# Fitting a nanobody to a DUF5511 family protein

The site on this DUF5511 family protein, from the Terrabacteria group, poses a mixed chemical problem. Its helices and strands carry aromatic and aliphatic side chains interspersed with glutamates, so a binder must cover nonpolar surface without stranding charges away from water.

The target sequence is: MSKESAGNLYFIEFVDVSKQSIHLWDFIDNKKSIYIGTPEEIKFYNAAFEEAMEYNIYLFVEYDTDNKSIVH

The starting nanobody (VHH) is: EVQLQESGGGLVQAGGSLRLSCAASGRTFKLYRMGWFRQAPGKEREFVAEIRAFGGNTYYADSVKGRFTISRDNAKNTVYLQMNSLKPEDTAVYYCAANYFSTFGYKYWGQGTQVTVSS

Predicted starting complex, target first:
């Protein structure tokens, strides 16, 4: 049966709260994307990114490149 | 680390309702995917319900769709499972589970709470 796809995994490079954007990077294909989020998305991912920086971990999200959206 | 504690289990007649709670402690709750699993005697643990960290998207096993509702209250660091129209086959130990949103599967597990549905 279909497994959850791991394709289109992107790391969060950083969150720019002032521009309401999440900067995504697929280092395997060296593709970068800028996702403009809702205020709720930015609040969520900024909190996650700050925690990740504190603990020295990488964050990834599934990013649908065709629809230019983060899969939640 | 995250610690999980279930509550609300008990004995209920078929057709009845029960609400399970799972209190989470430790790291930031709102960043965690939460789920409920159950295990009946002699059976493998099975998936019941899941609620995602962002947006509150929910997913259910076919056997409970329309009868069970998972929800979360991030202010209280708590996830709930509302169980309606209970059947004897819902009898099991119910486990709360969690993992960070940016991962797969479930890493943290509670101790379980017994639900017994009498006919």
């Amino acid at each position: 049966m279909s497994k959850e796809s791991a394709g289109n995994l992107y790391f969060i490079e950083f969150v720019d709260v002032s521009k309401q954007s999440i900067h995504l990077w697929d280092f395997i294909d060296n593709k970068k994307s800028i996702y403009i989020g809702t205020p709720e998305e930015i609040k969520f991912y900024n909190a996650a990114f700050e925690e990740a920086m504190e603990y020295n971990i990488y964050l990834f999200v599934e990013y649908d490149t065709d629809n230019k959206s983060i899969v939640h | 680390e995250v610690q999980l504690q279930e509550s609300g289990g008990g004995l209920v007649q078929a057709g009845g309702s029960l609400r399970l709670s799972c209190a989470a402690s430790g790291r930031t709750f709102k960043l965690y995917r939460m789920g409920w699993f159950r295990q009946a005697p002699g059976k493998e643990r099975e998936f019941v319900a899941e609620i995602r960290a962002f947006g509150g998207n929910t997913y259910y096993a076919d056997s409970v769709k329309g009868r069970f509702t998972i929800s979360r209250d991030n202010a209280k660091n708590t996830v709930y499972l509302q169980m309606n129209s209970l059947k004897p086959e819902d009898t099991a130990v119910y486990y709360c589970a969690a993992n960070y949103f940016s991962t797969f599967g479930y890493k943290y597990w509670g101790q379980g709470t017994q639900v017994t549905v009498s006919s």

All structures and outcomes here are computed, and none is measured in an experiment. Residues are numbered sequentially along each chain, not by an antibody scheme. Each trial edits the parent, meaning the best design so far, in its binding loops, CDR1 to CDR3.

## Trial 1: R27K/K30R/L31G

With R27K/K30R/L31G, predicted affinity decreases. These CDR1 edits swap two basic residues and remove a leucine side chain. Neither design can be placed reliably on the target, so contacts offer no explanation.

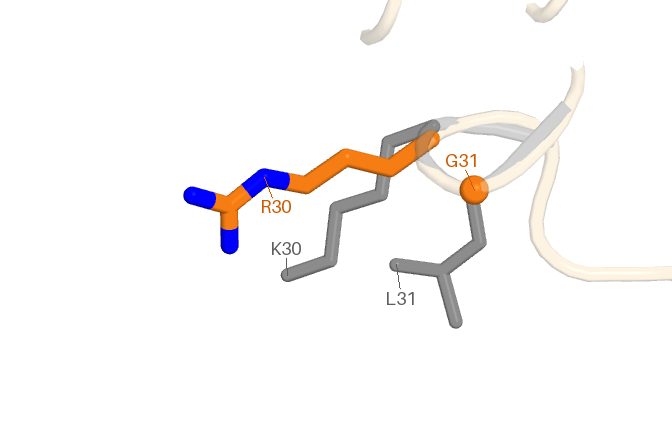
L31G and K30R are shown with the old binder laid onto the new pose, old side chains gray and new ones orange; target residues, blue elsewhere, are too distant to draw. In every panel, a dashed line is a polar contact in that particular model; some don't hold up in repeat predictions, and the text doesn't count them.

## Trial 2: F54Y/S102R/T103S

F54Y/S102R/T103S is predicted to be harmful. CDR2 gains a hydroxyl, while CDR3 gains a positive charge and loses a methyl group. The binding geometry remains uncertain, leaving the cause unknown.

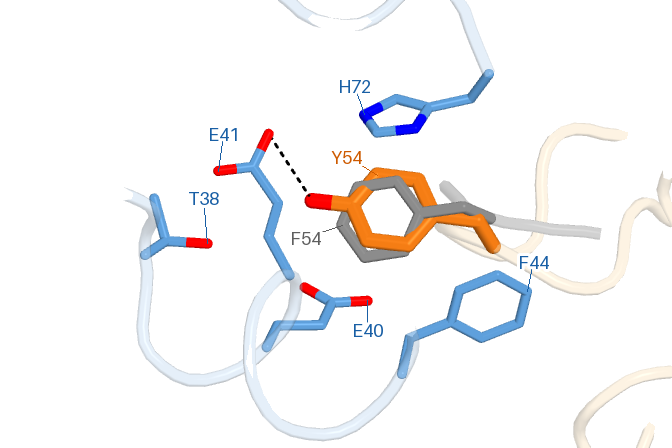
F54Y is shown with target T38, E40, E41, F44 and H72.

## Trial 3: L31N/A53G/S102A

The modelled interaction gets weaker with L31N/A53G/S102A. One side chain becomes polar and two shrink, but there is still no dependable pose to interpret. The starting design remains the parent.

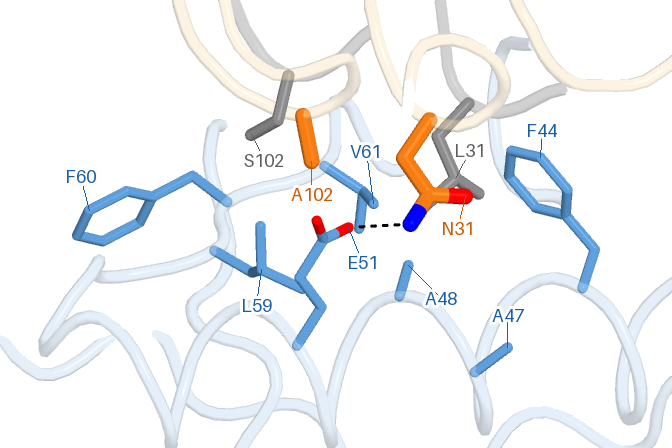
S102A and L31N appear with target F44, A47, A48, E51, L59, F60 and V61.

## Trial 4: K30R/L31F/F54Y/T103P

With K30R/L31F/F54Y/T103P, predicted affinity increases, and this design becomes the parent. A credible pose now emerges. Binder F31 lies against target helix residues F44, A47, A48 and E51, while Y54 nestles among target E40, E41, F44 and H72. In CDR3, P103 meets target L9 and F60; in CDR1, R30 only grazes target F44 and A47.

Two aromatic rings around target F44 plausibly shield it from water. No single edit can take the credit, however, and F54Y was not sufficient in trial 2.

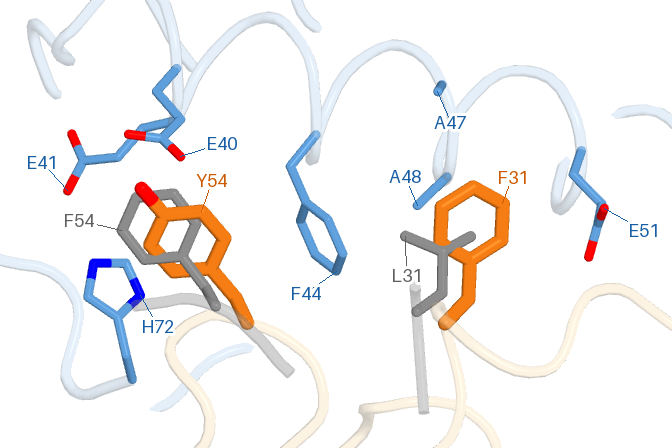
F54Y and L31F appear with target E40, E41, F44, A47, A48, E51 and H72.

## Trial 5: R27V/P103F

R27V/P103F weakens the modelled interaction and is dropped. Valine loses the contact that R27 makes with target Y55, and residue 103 moves from target L9 and F60 to I57. Binder S102 gains a hydrogen bond to the target F60 backbone, but binder Y100 loses its bonds to target E51 and the A48 backbone. The bulkier ring may displace CDR3.

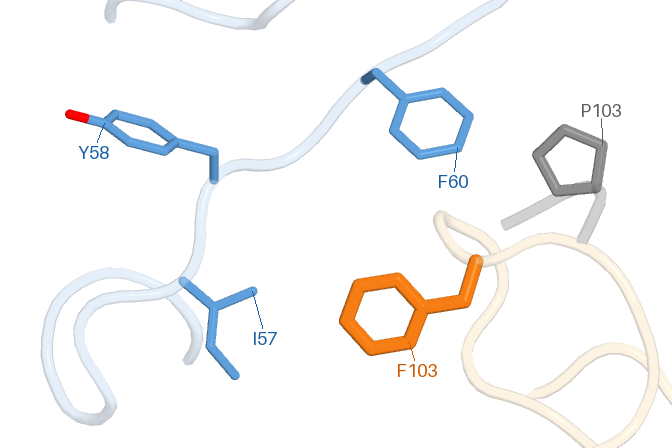
P103F is shown with target I57, Y58 and F60, the old binder laid onto the new pose.

## Trial 6: F31S/A53E

F31S/A53E is predicted to be harmless, with no clear gain, so the parent stays. Serine only brushes target F44 and A48, whereas the longer E53 makes fuller contact with target F44 than alanine did. Binder F101 gains a backbone hydrogen bond with target F60, while binder Y54, Y100 and F104 lose interactions with target E40, E51 and L9, respectively. Gains may offset losses; in this combination, the ring at 31 is dispensable.

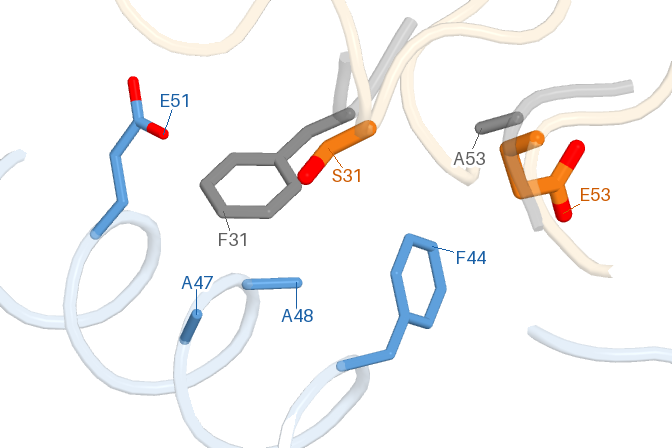
F31S and A53E appear with target F44, A47, A48 and E51.

## Trial 7: F31Y/N57I/F104L

Predicted affinity decreases with F31Y/N57I/F104L, and the pose becomes uncertain. Tyrosine brings a hydroxyl to a largely nonpolar helix patch. Isoleucine has no polar side chain to replace N57, which hydrogen-bonds to the target H72 backbone, and leucine offers target L9 and F60 less surface than F104. Any of these could contribute.

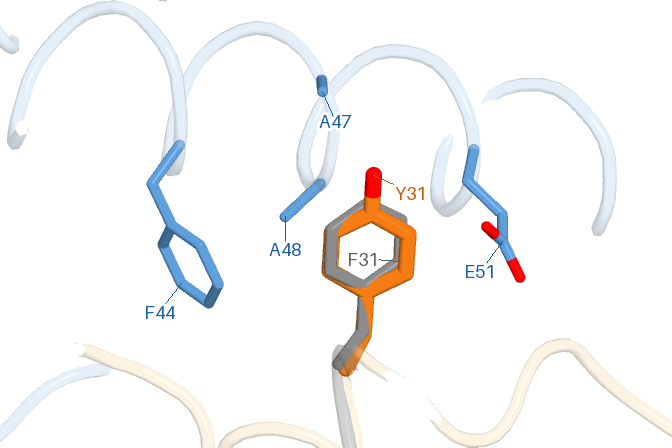
F31Y is shown with target F44, A47, A48 and E51.

## Trial 8: R30F/R52T/A53Y/S102V

R30F/R52T/A53Y/S102V is predicted to be very harmful, leaving no reliable pose. In the parent, R52 rests on target H72, R30 and A53 skim target F44, and S102 skims target F60. Two added rings might crowd the helix, while shortening residue 52 might remove a support.

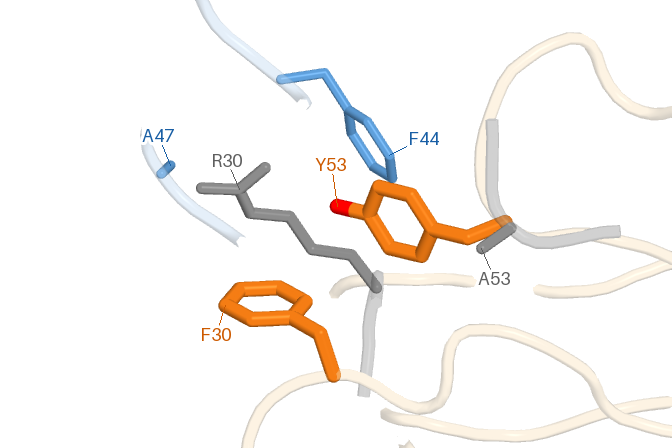
R30F and A53Y appear with target F44 and A47, the variant laid onto the parent's pose.

## Trial 9: T28H/Y54E

T28H/Y54E makes the modelled interaction much weaker, and its geometry is unresolved. The edits replace T28, a hydrogen-bond partner of target E51, and the ring beside target E40, E41, F44 and H72. A glutamate at 54 would probably be repelled by the two acidic neighbours.

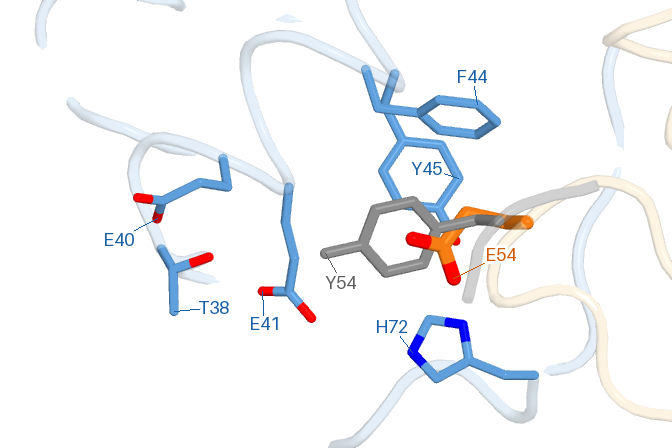
Y54E is shown with target T38, E40, E41, F44, Y45 and H72.

## Trial 10: R33A/N99D/F101V

R33A/N99D/F101V is predicted to be helpful and gives the new parent. Binder positions 33 and 99 have no persistent target contact before or after. V101 keeps the contact with target L59 but gives up Y45 and A48.

Elsewhere, binder R52 gains a salt bridge with target E62 and a hydrogen bond to the target V71 backbone. Framework residue F47 meets target K3, while binder P103 leaves target L9 and F60. Less bulk and less positive charge may let the loops settle differently.

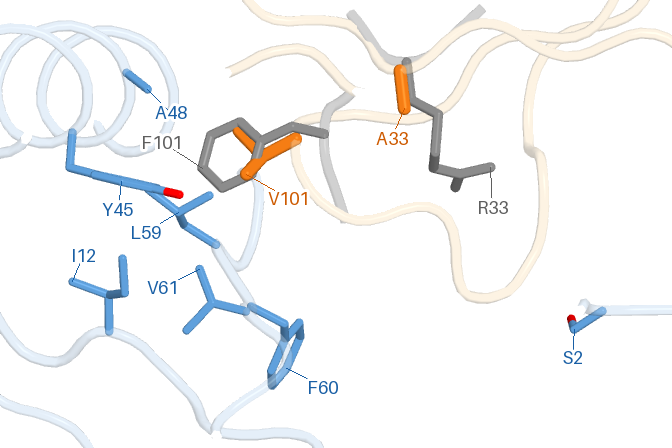
F101V and R33A appear with target S2, I12, Y45, A48, L59, F60 and V61.

## Trial 11: R52S/Y54L/Y100G

Predicted affinity decreases sharply with R52S/Y54L/Y100G. No trustworthy pose remains, but the parent suggests why. Serine cannot reproduce the salt bridge to target E62, and leucine lacks the ring lying against target F44. Glycine removes the Y100 side chain that covers target A48, A52, I57 and L59.

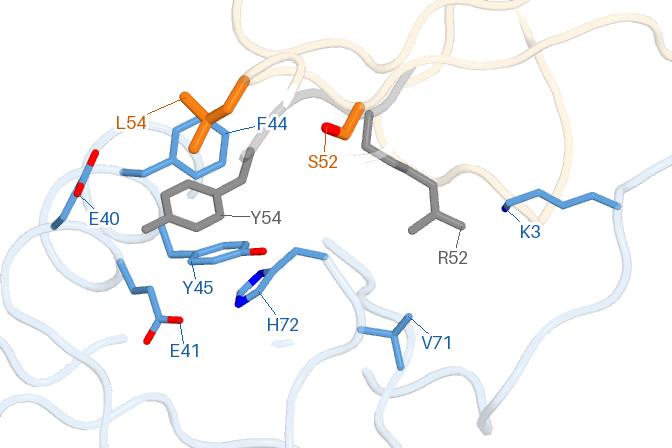
Y54L and R52S, laid onto the parent's pose, appear with target K3, E40, E41, F44, Y45, V71 and H72.

## Trial 12: R30S/Y54F/V101A/S102A

With R30S/Y54F/V101A/S102A, the modelled interaction gets far weaker, and placement is uncertain. Residue 54 loses its hydroxyl near target E40 and E41, as does residue 102, which hydrogen-bonds to the target F60 backbone in the parent. The other edits trim side chains at target L59 and the helix edge. Several small losses may add up.

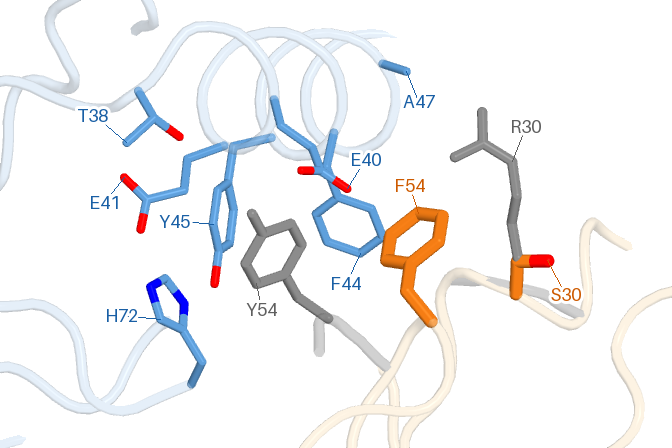
Y54F and R30S, laid onto the parent's pose, appear with target T38, E40, E41, F44, Y45, A47 and H72.

## Trial 13: F31D/Y59F

F31D/Y59F is predicted to be strongly harmful and yields no convincing pose. Unlike the neutral serine tolerated in trial 6, aspartate would put negative charge against nonpolar surface and near target E51. Binder Y59, which touches target K3, also loses the hydroxyl that presumably bonds to the target H72 backbone.

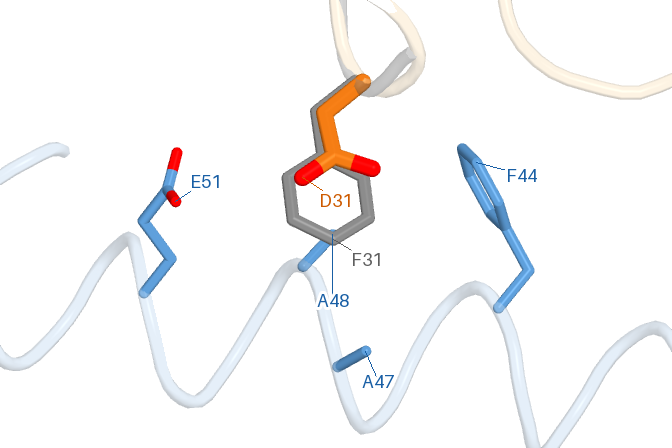
F31D, laid onto the parent's pose, appears with target F44, A47, A48 and E51.

## Trial 14: R30Q/Y100W

R30Q/Y100W greatly decreases predicted affinity. Residue 30 stays peripheral. Tryptophan still covers target A52, I57 and L59, but trades A48 for E51 and lacks tyrosine's hydrogen bond to the A48 backbone.

Binder R27 gains a salt bridge to target E51, while binder T28 touches that glutamate without its former hydrogen bond. Binder F47 and F104 part from target K3 and E62, respectively. The site appears to suit tyrosine's shape and hydroxyl better than a larger ring.

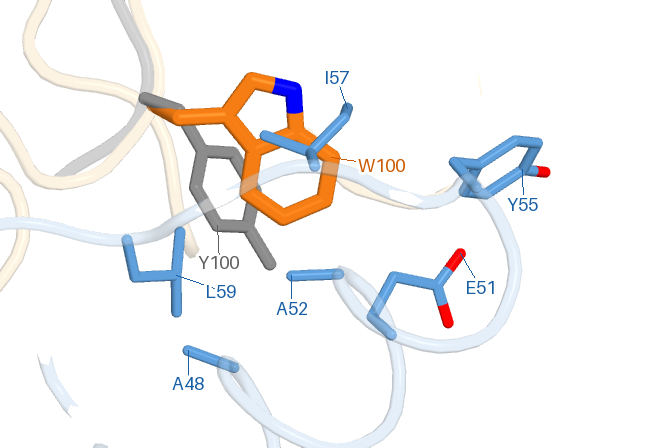
Y100W is shown with target A48, E51, A52, Y55, I57 and L59.

## Trial 15: S102R/K107S

S102R/K107S strengthens the modelled interaction and is carried forward. Residue 102 exchanges a hydrogen bond to the target F60 backbone for a salt bridge with target E62. Residue 107 has no lasting target contact in either form. Target K3 loses its contact with binder F47 and its salt bridge with binder E50, but also escapes the like charge of binder R52.

The new charge pair plausibly helps. S102R was also in the unsuccessful trial 2, so any benefit probably depends on its surroundings.

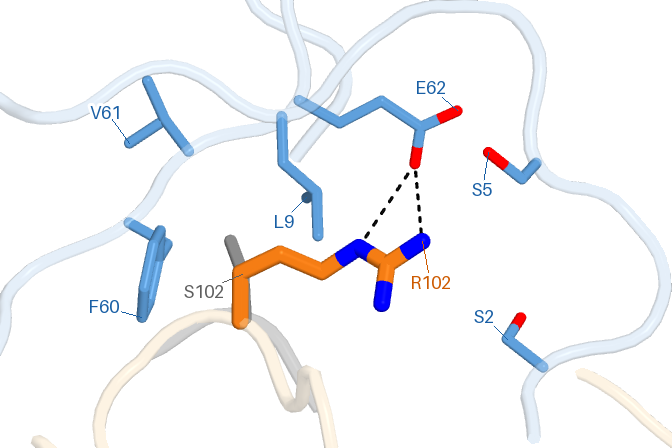
S102R is shown with target S2, S5, L9, F60, V61 and E62.

## Trial 16: R27N/Y54H

With R27N/Y54H, predicted affinity decreases steeply, and the nanobody adopts a different pose. Residue 27 leaves target Y55 for glancing contacts with E40 and K43. Binder H54 leaves the helix to touch target V71 and form a backbone hydrogen bond with target H72. One or both of the replaced residues probably help orient the parent.

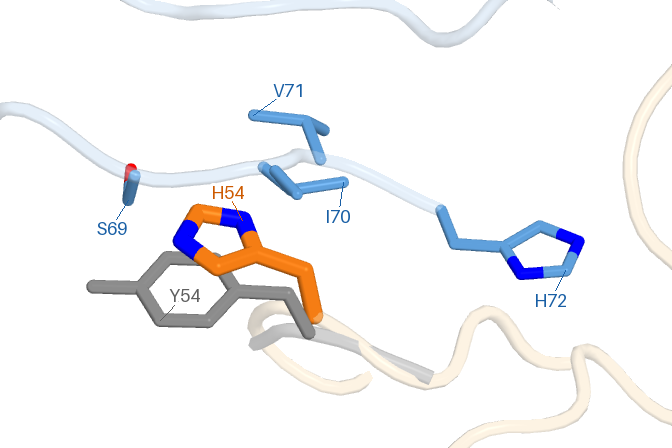
Y54H is shown with target S69, I70, V71 and H72, the old binder laid onto the new pose.

## The resulting design

The best design comes from trial 15 and carries K30R/L31F/R33A/F54Y/N99D/F101V/S102R/T103P/K107S. Its predicted interaction is far stronger than the starting design's, although confidence in the interface is moderate.

Its sequence is: EVQLQESGGGLVQAGGSLRLSCAASGRTFRFYAMGWFRQAPGKEREFVAEIRAYGGNTYYADSVKGRFTISRDNAKNTVYLQMNSLKPEDTAVYYCAADYVRPFGYSYWGQGTQVTVSS

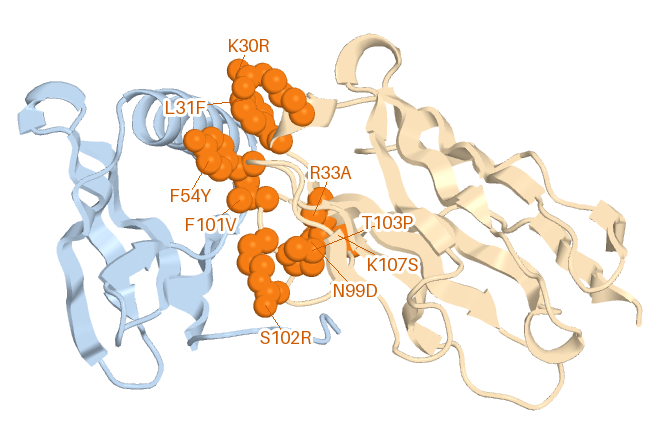
The final complex shows the target in pale blue and the binder in pale orange, with side chains that differ from the start as orange spheres.

## What this target wants

Every trial combines edits, so individual preferences are inferences. The predictions favor tyrosines at binder positions 54 and 100, each offering a ring with a polar tip. Y54 lies among target E40, E41, F44 and H72. Y100 covers target A48, A52, I57 and L59 and hydrogen-bonds to the A48 backbone. Nonpolar F31 and V101 add coverage around target F44, and binder F104 covers target L9 and F60.

Around this core, the predictions favor polar partners: binder R102 for target E62, binder T28 for target E51, and binder R52, N57 and Y59 for the target H72 backbone. The long side chain of binder R27 reaches target Y55.

They disfavor acidic residues at binder positions 31 and 54, replacing either central tyrosine, a bulky ring at 103, and stripping hydrogen-bonding groups from CDR2.